# Tuning a minibinder against an Anaerofustis YigZ family protein

A methionine sits on a loop of our target, a YigZ family protein from Anaerofustis, and the 68-residue starting minibinder surrounds it with side chains from two helices. Binding effects here are computational predictions, as are the structures; nothing comes from experimental measurement.

The target sequence: MNYITINDNFENSIEIKKSNFITHLFSVTSVDEVNVYLEEIRKEHYKANHNCYAYIIGTNMEIKKSSDDGEPSMTAGRPILNAMEKNDLTNALIVVTRYFGGIKLGASGLIRAYSSSAGEVIKCAELVKKVYTTKIKISYDYSLHGKIETFLRSLGYKLDNAEFTDKVEYKVYVPIEDKEKFKEDLIALTNAKININEEDNIYIDEYLDK

The starting binder: QNRKLSDEEEDELFEALMKIPAEVEDDEEGEKKFNREYYKLHLKFGQTNVYGPDGDFDDDEEFAELLQ

Predicted starting complex, target first:
């Protein structure tokens, strides 16, 4: 149930054969939010020739739509959507606004322009992977701390700071698919001399390298 | 009038468009060849009106013949 999205909106622009392509990338979780952004873009860019778009919503990319907004069939909306799909990007809306510069681009030129516009905004954006985890609280005697800390470090999961009272406590964010193996490995490592408590399931952010 | 495409037909049409051989962008003959294949694919899917209102495509007799 992991997915890739953005936390922040982004925009840029490119020029191709005198046409200006202004691209907005919006974080959205519903079609209502999409419609709000589209209305804002149409108001801001009321003189533009085209406000083409695509969006994908859902942790399994279950809602997809694209629009050519008056560009020739399949030359704008689908290229934008394709760029989003190739990056596994969801919960996002990309709007590419074109101001015609007087030079016709043709079908292949338009496809490339809209693909590039979407690709460039995605490349510049800070994509984040939402990883579904179980927050697991572990508690153990101080004598085990070195061994357990080495084990936790080898896994690379997100950790809260350890708390030191009469015992050592850690909170570990364990990807759902690793949860049972993580618990089994800890029990084996400590000869069952550890308390393991599952808390809430929560998404955590993992920022992707560019 | 254009026939309404299912989501699967839209995907199939787009995938076919992406398979048209990439020609050099500055090659006029390559652009014409791409446009012809673009129209042929749309006709195969029952799409006979592909122009936008701004006329970003050049009309010529060769393409009009494909639409018959």
């Amino acid at each position: 149930m992991n997915y890739i999205t953005i936390n922040d909106n982004f925009e840029n622009s490119i020029e191709i054969k005198k046409s200006n392509f202004i691209t907005h990338l919006f974080s959205v979780t519903s079609v209502d939010e999409v419609n709000v952004y589209l209305e804002e873009i149409r108001k801001e860019h009321y003189k533009a020739n085209h406000n083409c778009y695509a969006y994908i919503i859902g942790t399994n990319m279950e809602i997809k739509k694209s629009s050519d907004d008056g560009e020739p069939s399949m030359t704008a909306g689908r290229p934008i959507l394709n760029a989003m799909e190739k990056n596994d990007l969801t919960n996002a809306l990309i709007v590419v606004t074109r101001y015609f510069g007087g030079i016709k681009l043709g079908a292949s030129g338009l496809i490339r322009a809209y693909s590039s516009s979407a690709g460039e905004v995605i490349k510049c954006a800070e994509l984040v992977k939402k990883v579904y985890t179980t927050k697991i609280k572990i508690s153990y005697d101080y004598s085990l701390h070195g061994k357990i800390e080495t084990f936790l470090r080898s896994l690379g999961y997100k950790l809260d700071n350890a708390e030191f009272t009469d015992k050592v406590e850690y909170k570990v964010y364990v990807p759902i698919e690793d949860k049972e193996k993580f618990k089994e490995d800890l029990i084996a490592l400590t000869n069952a001399k550890i308390n393991i408590n599952e808390e809430d399931n929560i998404y955590i952010d993992e920022y992707l390298d560019k | 009038q254009n026939r309404k495409l299912s989501d699967e037909e839209e995907d199939e049409l787009f995938e076919a468009l992406m398979k048209i051989p990439a020609e050099v962008e500055d090659d006029e003959e390559g652009e014409k060849k791409f446009n012809r294949e673009y129209y042929k694919l749309h006709l195969k899917f029952g799409q006979t009106n592909v122009y936008g209102p701004d006329g970003d495509f050049d009309d010529d007799e060769e393409f009009a013949e494909l639409l018959q």

That methionine is the target's M74. Each trial mutates the best design so far and is compared with it. Mutations always refer to the binder.

1. Is T48P expected to enhance or reduce affinity? It is expected to enhance it. Neither threonine nor proline makes steady contact with the target from this loop position, but elsewhere the binder's E23 gains a hydrogen bond and packing with target S108. Proline restricts backbone motion, so it may help indirectly by stiffening the loop. T48P is carried forward.

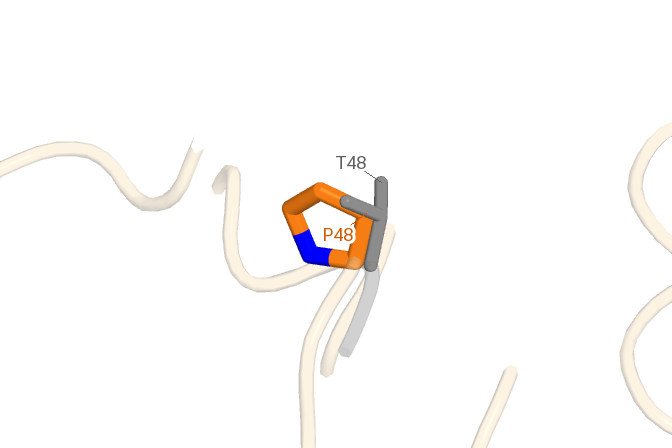
T48P, with the old side chain gray and the new one orange; target residues, blue in other close-ups, are too distant to appear. These views use one predicted model apiece and draw its polar contacts as dashes; the description keeps to bonds found in a majority of the models.

2. Do E31Q, F34M and P53K make the binder less effective? No, it is predicted to be more effective. In the second helix, E31 only grazes the target, whereas Q31 hydrogen-bonds to the backbone of target K104 and L105 and rests against G106. An amide can donate hydrogen bonds, which a charged carboxylate cannot. M34 gives up phenylalanine's packing on target A107, S108 and I111, while loop residue K53 gains a backbone-to-backbone bond with target G70. The pose shifts, and the binder's P21 and N35 find new hydrogen bonds as E23 leaves target S108. No single mutation can claim the credit, and all three are kept.

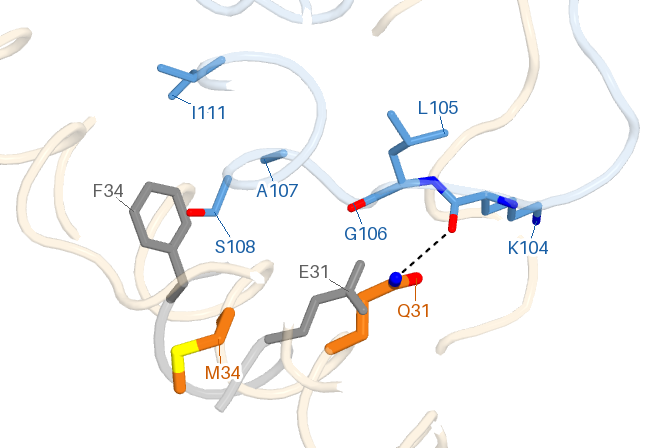
E31Q and F34M beside target K104 through S108 and I111.

3. Do N35T, G52S and K53P give a better, worse or equivalent binder? A far worse one, by prediction. In the second helix, T35 loses asparagine's hydrogen bond to the backbone of target A107. In the loop, S52 hardly reaches the target, much like the glycine before it. P53 packs against target P72, G106 and A107 but loses the backbone bond to G70, and the binder's Q31 loses part of its hold. The new packing seems poor compensation, and the set is dropped.

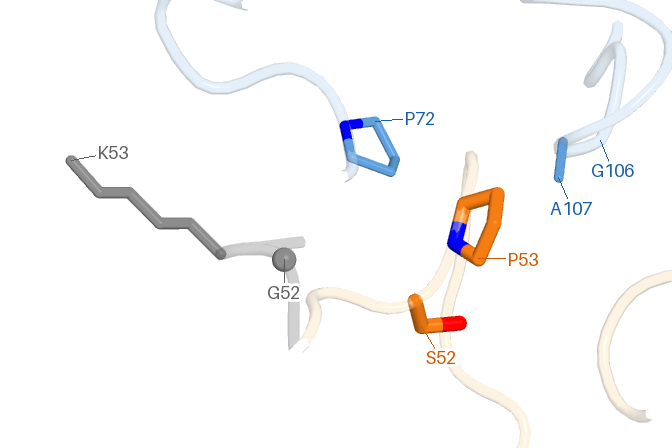
K53P and G52S near target P72, G106 and A107, with the old binder overlaid on the new pose.

4. Which way does predicted affinity move with I20V and Q31N? Downward. The binder's loop at I20 makes backbone hydrogen bonds to target S108 and R112, but V20 merely brushes S108. N31 keeps the amide on a side chain one carbon shorter, apparently too short to reach target K104 and L105. New contacts at the binder's D54 and D56 do not rescue the pair.

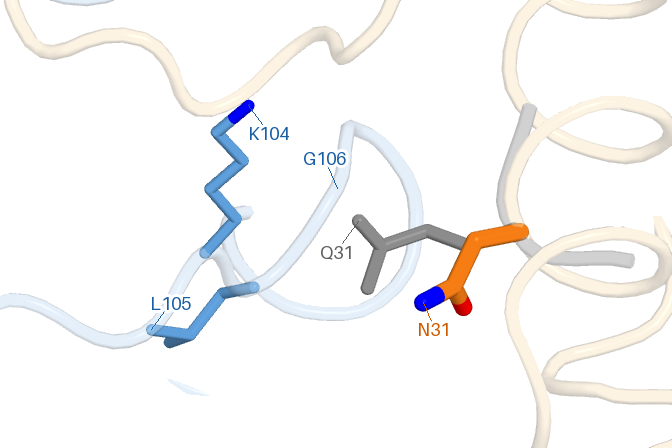
Q31N beside target K104, L105 and G106.

5. Gain, loss or no change from P21L? Essentially no change is predicted. Leucine trades this loop position's backbone bond to target S108 for packing on S108, I111 and R112. Other packing appears too, but the binder's Q31 and V50 lose backbone-directed bonds to target K104 and S73. The gains and losses seem to cancel, and proline stays.

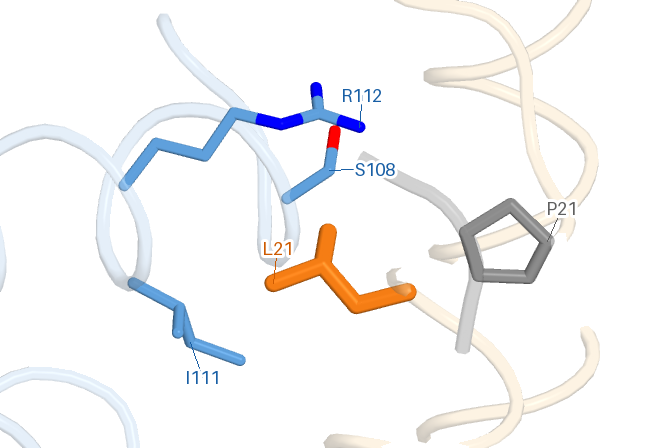
P21L against target S108, I111 and R112, with the old binder overlaid on the new pose.

6. Are N35A and Y51H expected to raise or lower affinity? They are expected to lower it. Alanine cannot make asparagine's side-chain bond to the backbone of target A107, and H51 loses tyrosine's faint loop contact with target E71 and P72. The binder's P21 and Q31 each lose a hydrogen bond too. This echoes trial 3, though N35 again changes in company, so its share is uncertain. Neither mutation is kept.

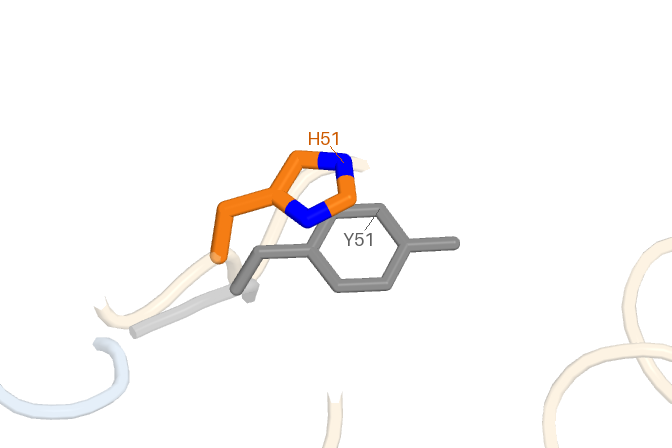
Y51H, with no target residue near enough to draw.

7. Do L13V and H42A leave the binder less effective? Yes, far less in the prediction. In the first helix, V13 still touches target M74 as leucine did, although the neighboring F14 loses that contact. In the second, A42 removes both of histidine's hydrogen bonds to target S73. Loosening the hold on these adjacent target residues probably explains the drop, and the pair is discarded.

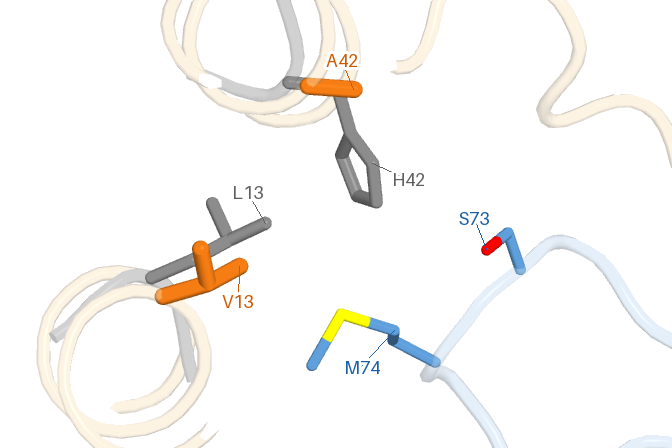
L13V and H42A around target S73 and M74.

8. Is the E23R binder better, worse or equivalent? It is predicted to be far worse, and the model cannot place it on the target with confidence. Loop residue E23 only just reaches target K17, but reversing its charge would put an arginine near that lysine. Repulsion is a plausible cause, so glutamate stays.

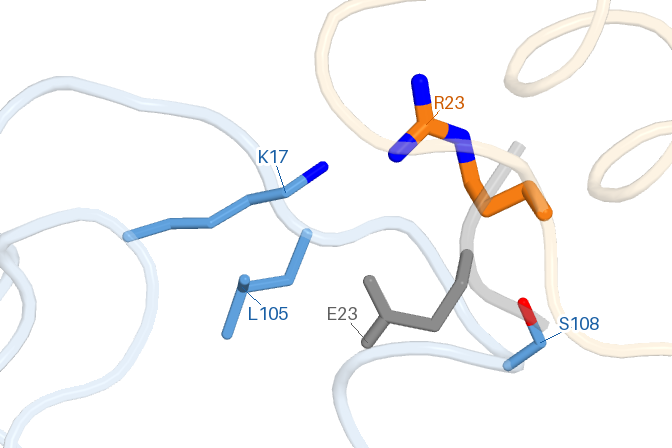
E23R near target K17, L105 and S108.

9. In which direction does F14Y move computed affinity? Sharply downward. Both rings pack from the first helix against target M74, R78, P79 and N82, and the binder's D26 even gains a salt bridge with target K17. The contacts do not explain the result, though the extra hydroxyl may be costly to bury or hard to fit. Phenylalanine remains.

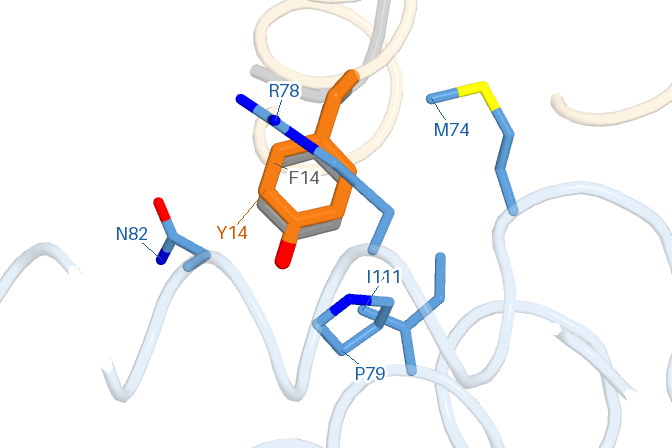
F14Y among target M74, R78, P79, N82 and I111.

10. Do E25D and D56E bring a gain, a loss or no change? A predicted gain. Loop position 25 has no steady target contact with either residue. In the later loop, D56 packs on target P72 and lies near the negatively charged E71, while the longer E56 packs on target L110 instead. Relief of that repulsion may help, although the two mutations are not tested separately. The binder's H42 loses one bond to target S73 but retains the one to its backbone. Both mutations are carried forward.

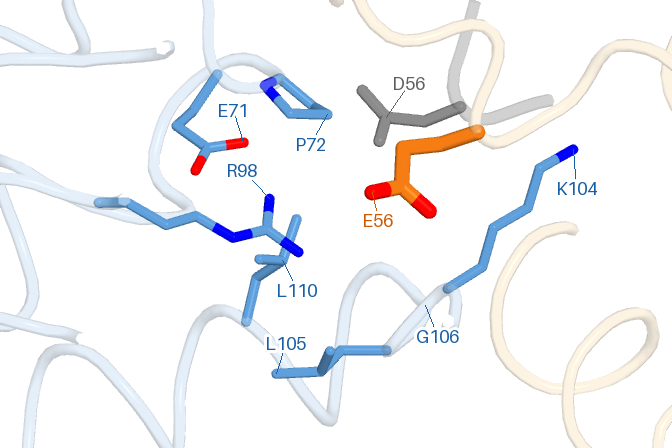
D56E with target E71, P72, R98 and L110 among the surrounding residues.

11. Should we expect E10Y and M18K to enhance or reduce affinity? To reduce it greatly. Both lie in the first helix. Y10 packs on target M74, which glutamate scarcely reaches. K18, however, loses methionine's backbone bond to target R112 and only skims N82. A positive charge may be unwelcome near the target's arginines. The binder's H42 regains its second bond to target S73, but the pair is set aside.

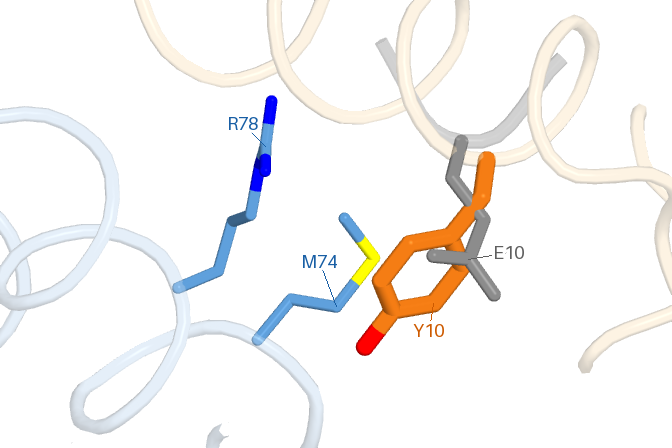
E10Y beside target M74 and R78.

12. Do I20M and Y38M render the binder less effective? Yes, much less by prediction, with no reliable binding pose. From the second helix, Y38 packs on target P72, T75 and A107 and hydrogen-bonds to the backbone of S73. Methionine offers neither the ring nor the hydroxyl. Replacing I20 may also disturb the loop that bonds to target S108 and R112. Both original residues stay.

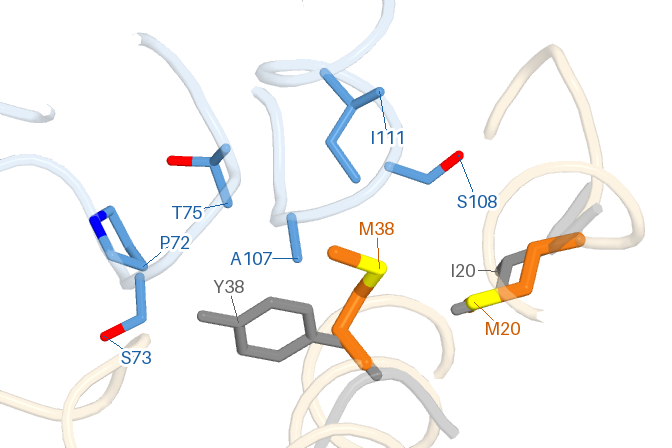
Y38M and I20M overlaid on the earlier pose, near target P72, S73, T75, A107, S108 and I111.

13. Better, worse or equivalent with L13A, E15A and L17S? Far worse is the prediction, and the binder's placement becomes uncertain. All three are in the first helix. E15 has no steady target contact, but both leucines press against target M74. Shrinking them probably strips away much of that methionine's hydrophobic cover, and the set is dropped.

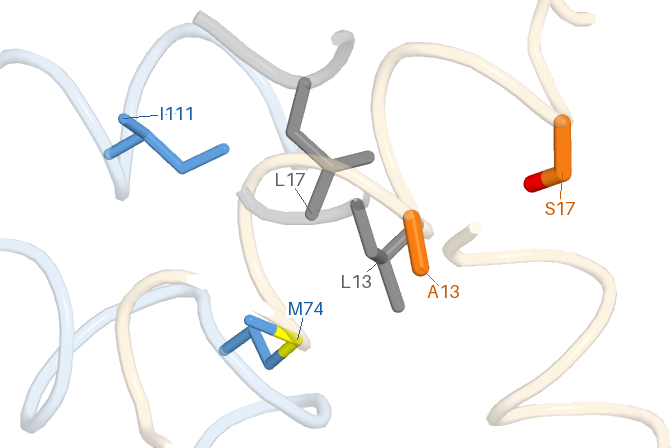
L17S and L13A overlaid on the earlier pose, near target M74 and I111.

14. Where does modelled affinity go with I20A and F57L? Steeply down. A20 loses the backbone bonds to target S108 and R112, and the adjacent P21 loses its own. Loop residue L57 preserves phenylalanine's packing on target P72 and A107 and adds G106. Despite some new contacts elsewhere, the binder's H42 and D54 lose their links to target S73 and R98. Isoleucine may help position its loop's backbone, though it is never changed alone. Neither mutation is kept.

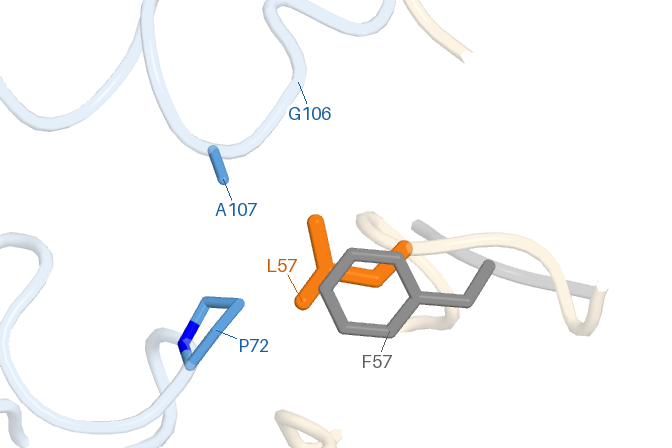
F57L against target P72, G106 and A107.

15. Gain, loss or no change from D54S? A predicted loss. Loop residue D54 hydrogen-bonds to and packs on target H50 and forms a salt bridge with R98. Neutral, shorter serine makes only glancing contacts, and the binder's K53 stops packing on target G70. Aspartate's partnerships appear to outweigh its closeness to the like-charged target E71, so it stays.

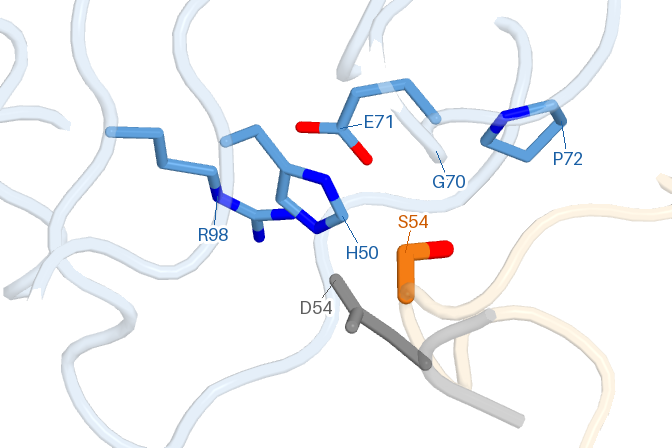
D54S near target H50, G70, E71, P72 and R98.

16. Are L17E, P21E and D54L expected to strengthen or weaken binding? To weaken it severely, leaving no dependable pose. E17 puts a charge where leucine meets target M74, and E21 replaces the loop proline whose backbone bonds to target S108. L54 cannot make aspartate's polar links to target H50 and R98. Any of these could contribute, and none is kept.

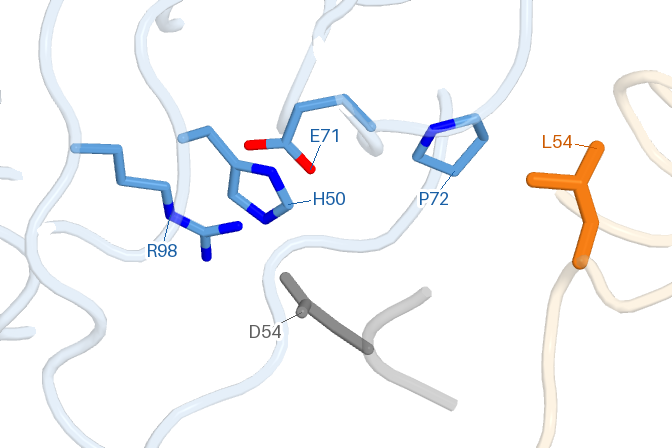
D54L overlaid on the earlier pose, near target H50, E71, P72 and R98.

The best design overall comes from trial 10 and carries E25D, E31Q, F34M, T48P, P53K and D56E. It is predicted to bind far better than the starting binder, with a confidently modelled interface.

The final binder: QNRKLSDEEEDELFEALMKIPAEVDDDEEGQKKMNREYYKLHLKFGQPNVYGKDGEFDDDEEFAELLQ

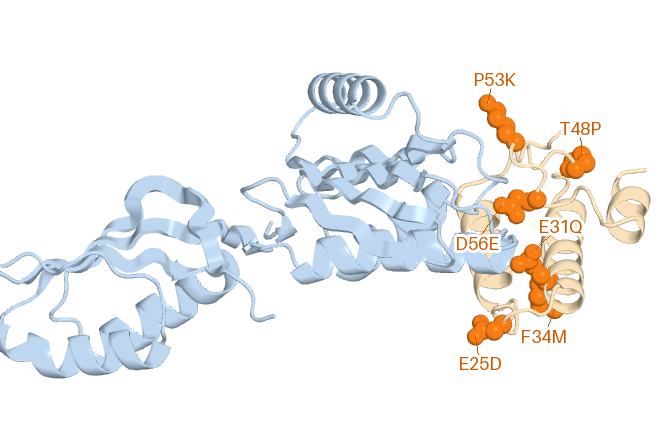
The final complex, with the target pale blue, the binder pale orange and side chains that differ from the start shown as orange spheres.

So what does this target want? The predictions favor hydrophobic cover for its M74, supplied by the binder's L13, F14 and L17, with phenylalanine preferred to tyrosine at 14. They also favor hydrogen bonds to the target's backbone, from Q31 to K104 and L105, from N35 to A107, and from Y38 and H42 to S73. The binder's own backbone contributes at 18, 20, 21, 50, 53 and 55, so loop shape probably matters too, with isoleucine at 20 and proline at 48 the favored choices.

Acidic binder residues suit the surrounding positive charges: D11 meets target R78, E23 meets K17, D54 meets R98 and D59 meets K104. The predictions argue against arginine at 23, losing the carboxylate at 54 and, less certainly because the mutations came in groups, shortening the hydrogen-bonding side chains or putting small or charged residues against target M74. Extra packing does not appear to be enough when it costs established hydrogen bonds.